Biochemist: The target is an HTH crp-type domain-containing protein, with this sequence: MVRQEDPFTSIFMVRSGSLKQVIDEEGGTQLTNFYLPGELVGLDGIDDPCYPGSIIALETSTVCEFPFHRLDALSEKASGLRRYLYGRISKELRSEHRLLRLLLGKTSDARLAFFLCHLSERFHRQGFSAYRFRLSMSRGDIAHHLGLAVETISRTVSRFQRKGMISVKGRDVDILDMPSLMSLAAGAGEGGVNPDTVRGRGNPKGRQEEKRPHESGRRPHC

The starting design is a 65-residue minibinder: GYRPYLQEEMRILARLAEETAPELTDEEARDMARFLNAIGPPAVEDLVLVYDPRTKELRLRPRPR

Backbone model:
């Protein structure tokens, strides 16, 4: 396990299980990422003296540790490895852009639909089922990541089940109507009115409408 | 599923590593093998990259029993 502000030394590959990243700051905790098997952890710390966030296992997990200095030296000699690392960093950056856009203007239905579609894509990319997978994260973690109340997540899951789009038993999810789910994720189908989101007018309140500064985990302080 | 695609991605990485292995020290080649084996898709467990320091080759082989 890695703690926020520990000296940066290594990146990690998730072999089994799943992890989350949290950033603690004055005013609260932010859940910034989930990591699934086949994904690299710590890429956002490469240009920093310290890890920007804490890494916490969601379930029994195994990881491989790679001292980044050694991996970086290899990448100087092996262009394929360098290209691979750039590719993983670029993919993570795109995921952060997607989440930012989601939090800035999408309904609760769109946010949860996007989250499920994104998990489906990530499992599929690693050779697992796109339509049946385990949610190792809790409803509270999902709500935290998506900037929603836990009860809103629960009601949205129930609504998706009633519409026949998904089936959820415990943490196991079956996607039954991927086209409808993808349409909601893109915002093309406005969906039914959600009383919790109508009152909020879709504003991601809890922060000013101004541009937010980046989290300071990338600043030197180790 | 995606199994043939994922195996092809692993072969591409292995080929690039094999082309570079003569320029690596033995320790660097072992690090490369360890990394590439770890990043291989979890669904592709029957293959492993093996470094032979005598021939300076890093090759994809069936996983030994």
């Amino acid at each position: 396990m890695v703690r926020q502000e520990d000296p940066f030394t290594s990146i990690f590959m998730v072999r089994s299980g799943s992890l989350k990243q949290v950033i603690d700051e004055e005013g609260g905790t932010q859940l910034t990422n989930f990591y699934l098997p086949g994904e690299l952890v710590g890429l956002d710390g490469i240009d920093d003296p310290c890890y920007p966030g804490s890494i916490i296992a969601l379930e029994t997990s195994t990881v491989c540790e790679f001292p980044f200095h050694r991996l970086d030296a290899l990448s100087e000699k092996a262009s394929g490895l360098r290209r691979y690392l750039y590719g993983r960093i670029s993919k993570e950056l795109r995921s952060e852009h997607r989440l930012l856009r989601l939090l800035l203007g999408k309904t609760s239905d769109a946010r949860l639909a996007f989250f499920l579609c994104h998990l489906s894509e990530r499992f599929h990319r690693q050779g697992f089922s796109a339509y049946r997978f385990r949610l190792s994260m809790s409803r509270g973690d999902i709500a935290h990541h998506l900037g929603l109340a836990v009860e809103t997540i629960s009601r949205t899951v129930s609504r998706f089940q009633r519409k026949g789009m998904i089936s959820v038993k415990g943490r196991d999810v079956d996607i039954l109507d991927m086209p409808s789910l993808m349409s909601l994720a893109a915002g093309a189908g406005e969906g039914g009115v959600n009383p919790d989101t109508v009152r909020g007018r879709g504003n991601p309140k809890g922060r000013q409408e101004e541009k937010r500064p980046h989290e300071s985990g990338r600043r030197p302080h180790c | 599923g995606y199994r043939p695609y994922l195996q092809e991605e692993m072969r591409i990485l292995a080929r690039l590593a094999e082309e570079t292995a003569p320029e690596l020290t033995d320790e660097e080649a072992r690090d490369m093998a360890r990394f590439l084996n770890a990043i291989g898709p979890p669904a592709v467990e029957d293959l492993v990259l093996v470094y032979d320091p005598r021939t300076k080759e890093l090759r994809l082989r069936p996983r030994p029993r």

Structural biologist: All the structures and binding outcomes here are predictions from a computer model, not measurements.

Biochemist: What does I39→A do in the binder's second helix?

Structural biologist: Predicted binding is about the same. I39 rests against the target's M13 and Y84, while alanine keeps only Y84. The binder's A38 picks up M13, and its P42 and A43 reach target Q126 and G127, which may compensate. The starting design remains the template, the best design so far and the basis for the next variant.

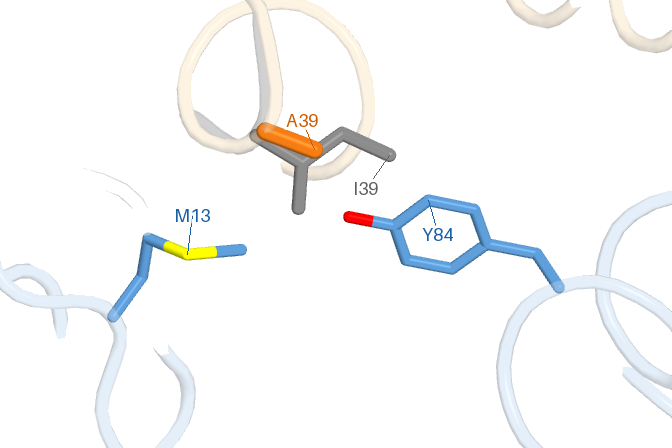
Binder I39→A beside target M13 and Y84, with the old side chain gray, the new one orange and target residues blue. The close-ups each come from a single predicted structure, whose polar contacts are dashed; a bond that most other predictions lack is treated as absent in the text.

Biochemist: And M32→I, in the same helix?

Structural biologist: That variant ranks lower. M32 lies against the target's L74 and L81, and with isoleucine the binder cannot be placed reliably. Both side chains are hydrophobic, so I suspect these leucines need methionine's reach and flexibility.

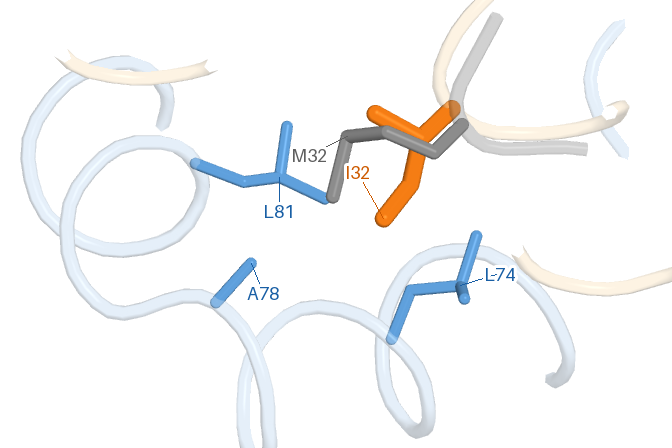
Binder M32→I with target L74, A78 and L81.

Biochemist: How does L13→I fare in the first helix?

Structural biologist: It ranks level with the template. L13 only grazes target G80 and Y84, and isoleucine has no lasting contact, so there seems little to lose. Binder Y5 and P42 gain contacts with target R125 and Q126, without apparent benefit.

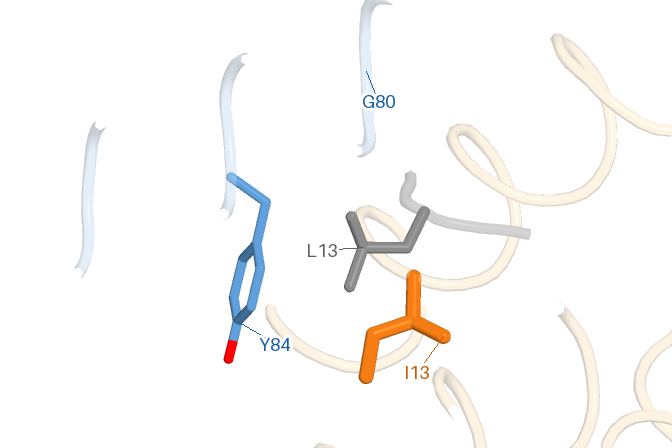
Binder L13→I near target G80 and Y84.

Biochemist: What about L6→V, earlier in that helix?

Structural biologist: Computed binding hardly moves. Leucine leans on the target's Q126 and the shorter valine lets go of it, which suggests that this contact contributes little.

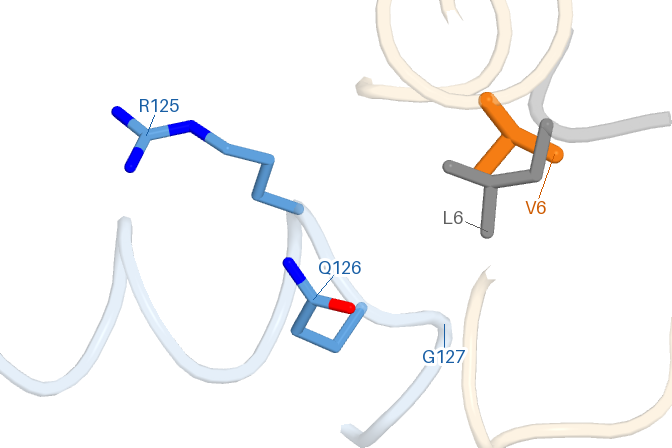
Binder L6→V with target R125, Q126 and G127.

Biochemist: And E23→L, at the helix's far end?

Structural biologist: The calculation has no real preference. Glutamate and leucine both just brush the target's K77. With no salt bridge to break, the charge here appears dispensable.

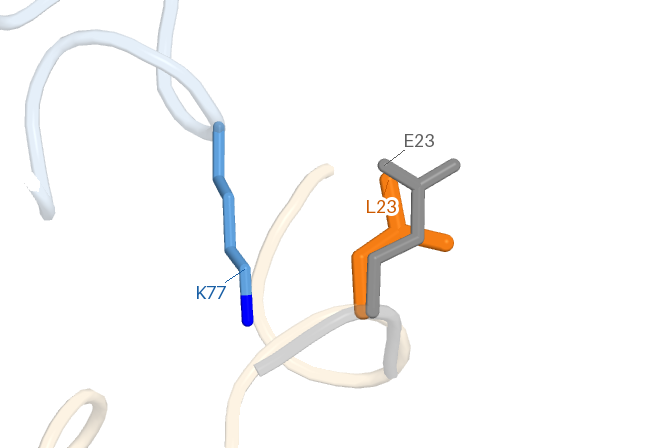
Binder E23→L beside target K77.

Biochemist: What happens with D31→A in the second helix?

Structural biologist: Predicted binding is weaker. D31 forms a salt bridge with the target's R70, which alanine's methyl group cannot supply. The variant has no dependable bound structure, so the missing charge pair is an inferred cause.

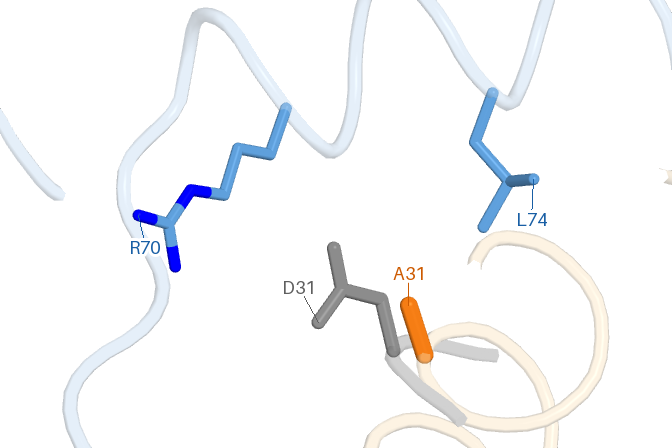
Binder D31→A with target R70 and L74.

Biochemist: Suppose the binder takes E9→D, R34→P and I39→S together?

Structural biologist: The calculation disfavors that combination and gives no clear docking position. In the template, E9 has no steady partner, R34 hydrogen-bonds to the backbone of target E65 and lies against F66, and I39 meets target M13 and Y84. Proline could disrupt the second helix, and serine removes hydrophobic surface, but their effects can't be separated.

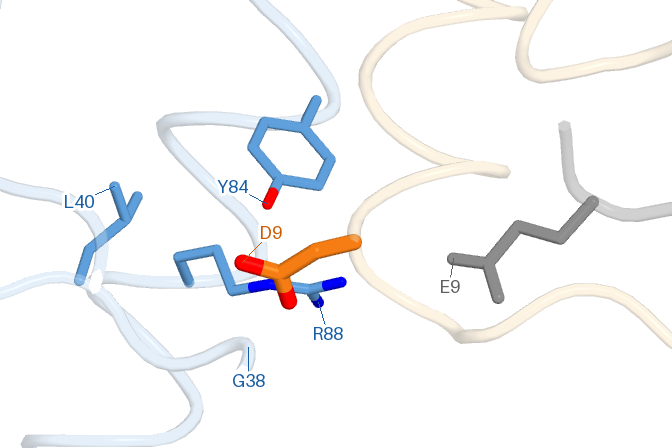
Binder E9→D, laid onto the earlier design's pose, with target G38, L40, Y84 and R88.

Biochemist: How about E9→I, E23→S and E28→L?

Structural biologist: Computed binding goes down, and the binder's placement becomes uncertain. E9 and E23 have little contact in the template, whereas E28, in the second helix, sits against target L74 and K77 and forms a salt bridge with that lysine. Losing the bridge is a plausible cause, though the variant sheds three negative charges at once.

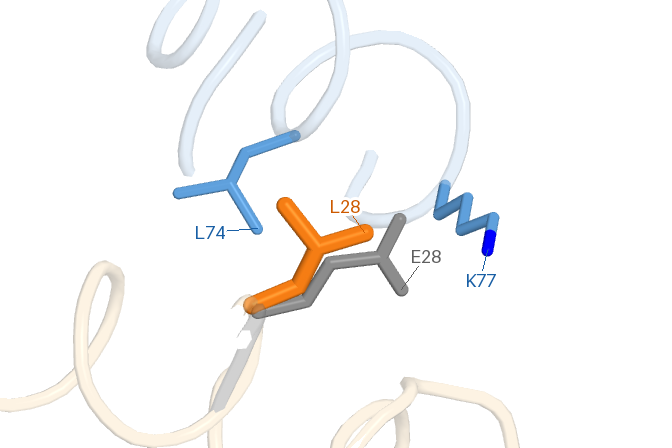
Binder E28→L, laid onto the earlier design's pose, with target L74 and K77.

Biochemist: What does an aromatic ring do, with L6→Y?

Structural biologist: The ranking is essentially unchanged. Tyrosine gives up leucine's contact with target Q126 and only skims R125, so the ring apparently finds no useful surface to cover.

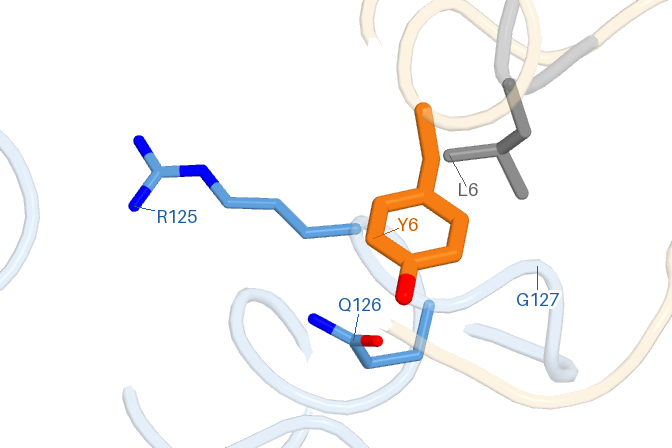
Binder L6→Y near target R125, Q126 and G127.

Biochemist: And D31→Q?

Structural biologist: It ranks lower, with no trustworthy bound arrangement. Glutamine can form hydrogen bonds but lacks the charge that pairs aspartate with target R70. Since alanine also loses, the position probably needs a negative charge, although aspartate's shape may matter too.

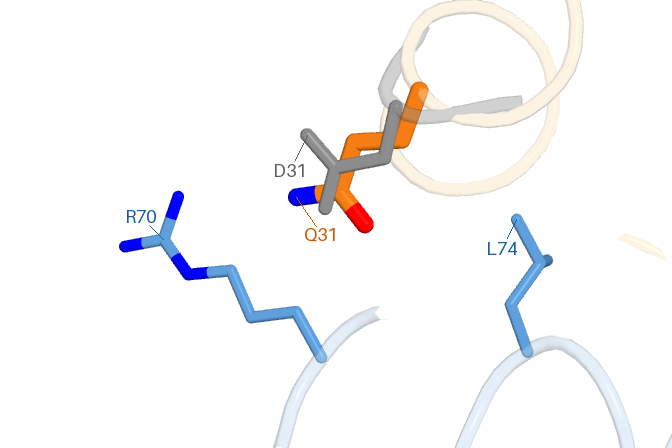
Binder D31→Q with target R70 and L74.

Biochemist: What about reversing the neighboring charge, with R30→E?

Structural biologist: Predicted binding holds steady, so the template is still the starting design. Neither side chain engages the target consistently, which probably explains the tolerance. Binder A38 gains a contact with target M13, to no evident effect.

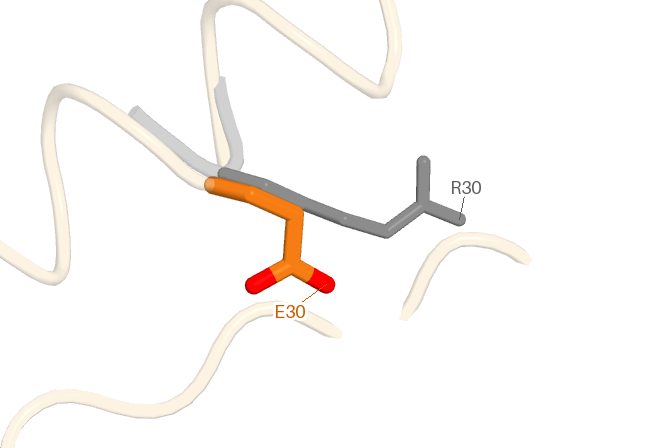
Binder R30→E, with no target residue close enough to be drawn.

Biochemist: How do R3→N, L6→V and L16→I fare together?

Structural biologist: Predicted binding is far stronger, and this variant becomes the template. In the binder's opening loop, R3 has no regular partner, whereas N3 hydrogen-bonds to the backbone of target H124. In the first helix, L16 merely grazes target G80, while I16 settles against G80, L81 and Y84. Its branched shape may suit the surface left open by glycine. V6 trades leucine's packing on target Q126 for light contact with R125 through G127.

Elsewhere, binder Y5 meets target H124 and R125, and binder E9 hydrogen-bonds to target Y84. The binder's E27 loses its salt bridge to R70, and its F35 loses Y84. L6→V is neutral alone, which points toward N3 or I16, but neither is isolated.

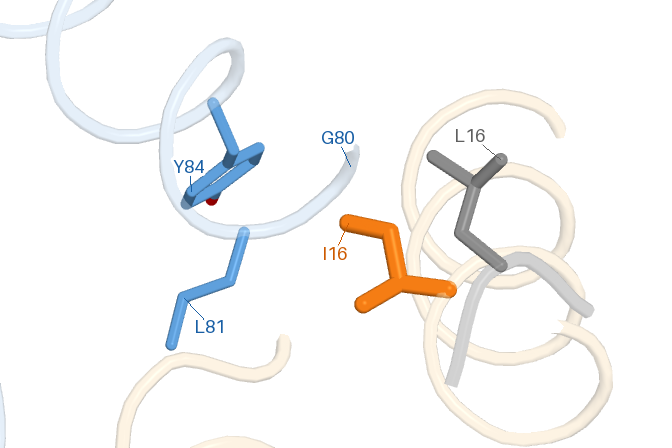
Binder L16→I with target G80, L81 and Y84, the old binder laid onto the new pose.

Biochemist: What do R34→F, F35→V and A38→W do in the second helix?

Structural biologist: They rank below the new template. F34 keeps target F66 but loses arginine's hydrogen bond to the E65 backbone. V35 still meets target F66, L71 and L81, exchanging L85 for L74. W38 spreads onto target I11, F12 and M13, yet the backbone hydrogen bonds from binder positions 38 and 40 to target R15 disappear. The added bulk may not repay those lost bonds and the smaller side chain at 35, though no single substitution can be blamed.

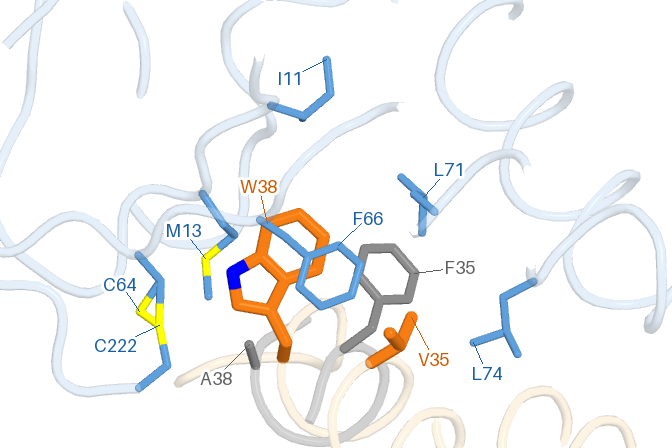
Binder A38→W and F35→V with target residues including M13, C64, F66 and L71.

Biochemist: And G1→S, P4→R and R34→H?

Structural biologist: Computed binding stays about level, so these aren't carried forward. Binder positions 1 and 4 have no stable contact before or after. H34 loses the bond to target E65 and only brushes F66, while binder N3 and P42 gain packing against target H124 and R15. Either R34 is dispensable or those gains offset its loss.

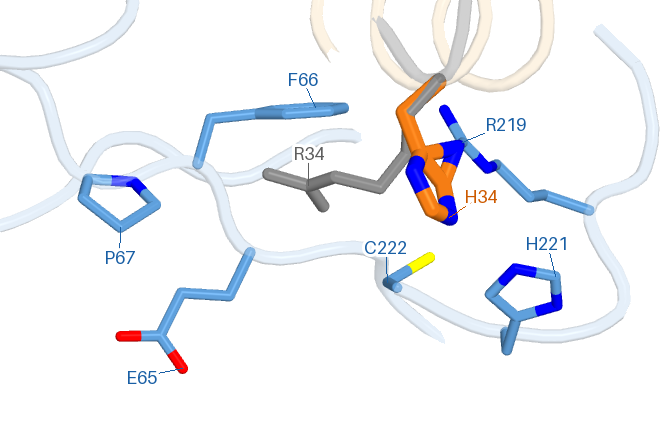
Binder R34→H with target residues including E65, F66 and C222.

Biochemist: What happens with V6→Q?

Structural biologist: It is disfavored by the calculation. Both side chains make only glancing contact with target R125, Q126 and G127, so the local contacts don't explain it. Binder I12, R34 and P42 lose their respective contacts with target Y84, C222 and Q126, perhaps reflecting a wider shift.

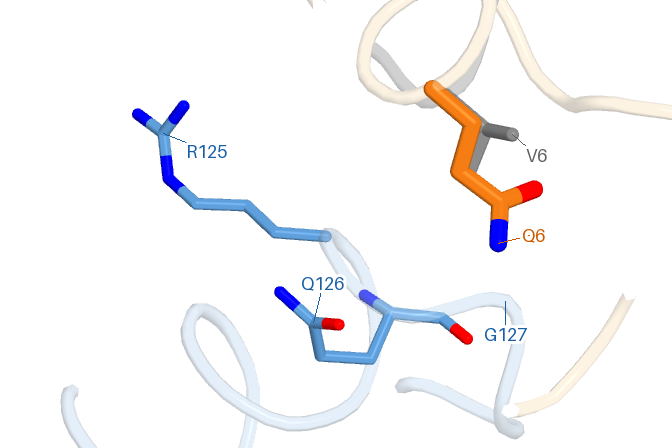
Binder V6→Q beside target R125, Q126 and G127.

Biochemist: And G40→L, in the loop after the second helix?

Structural biologist: Computed binding goes up, and L40 joins the template. Both residues hydrogen-bond through their backbone to target R15, and the leucine side chain adds no direct contact. Binder M32 does regain target L74. Replacing flexible glycine may steady the end of the helix, but that is conjecture.

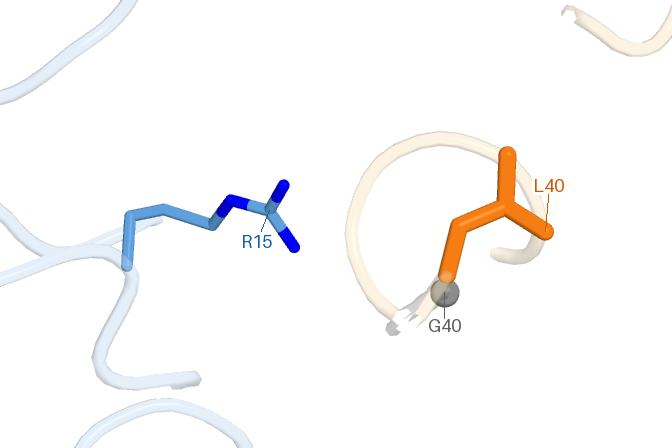
Binder G40→L with target R15.

Biochemist: What does I39→A do on this template?

Structural biologist: It ranks higher and is kept. Alanine again retains target Y84 and releases M13, but now binder F35 takes up M13. Binder L24 gains target L74, and binder R34 recovers its bond to the E65 backbone while escaping the like charge of target R70. The smaller side chain may let the helix seat better. The same substitution is neutral in the starting design, so its value seems to depend on the surrounding sequence.

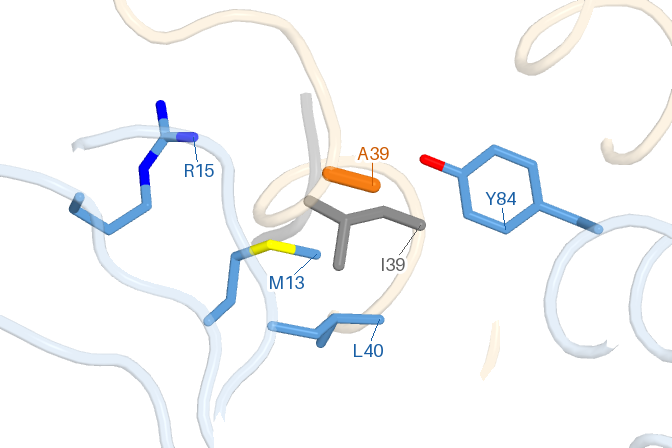
Binder I39→A with target M13, R15, L40 and Y84.

Biochemist: Which design ranks highest overall?

Structural biologist: The one carrying R3→N, L6→V, L16→I, I39→A and G40→L. Its predicted binding is far stronger than the starting design's, and its interface is modelled with confidence.

Its sequence is: GYNPYVQEEMRILARIAEETAPELTDEEARDMARFLNAALPPAVEDLVLVYDPRTKELRLRPRPR

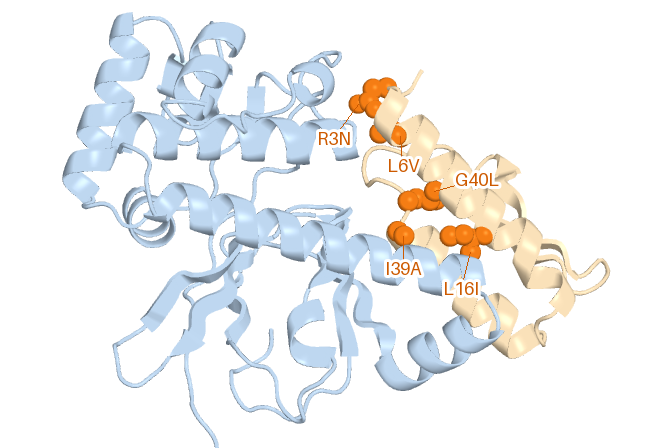
The whole final complex, with the target pale blue, the binder pale orange and side chains that differ from the start as orange spheres.

Biochemist: So what does this target want from a binder?

Structural biologist: The predictions favor a hydrophobic center with well-fitted side chains. On the binder, that means I16 against target G80, L81 and Y84, flexible M32 against L74 and L81, and aromatic F35 among M13, F66, L71, L81 and Y84. Beside it, they favor acidic binder residues: D31 for target R70 and, less certainly, E28 for target K77.

The best design also has small alanines at 38 and 39 and leucine at 40, with backbone hydrogen bonds to target R15. Its polar N3 and E9 bond to the target's H124 backbone and Y84. The support for N3, E9, I16, F35 and A38 comes only from contacts and combined substitutions.

The calculation disfavors neutralizing binder D31, isoleucine at 32 and glutamine at 6. It also disfavors the combinations that put proline in the second helix, remove E28, or shrink F35 while enlarging A38. Binder positions 23 and 30, which hardly engage the target, appear freer to vary.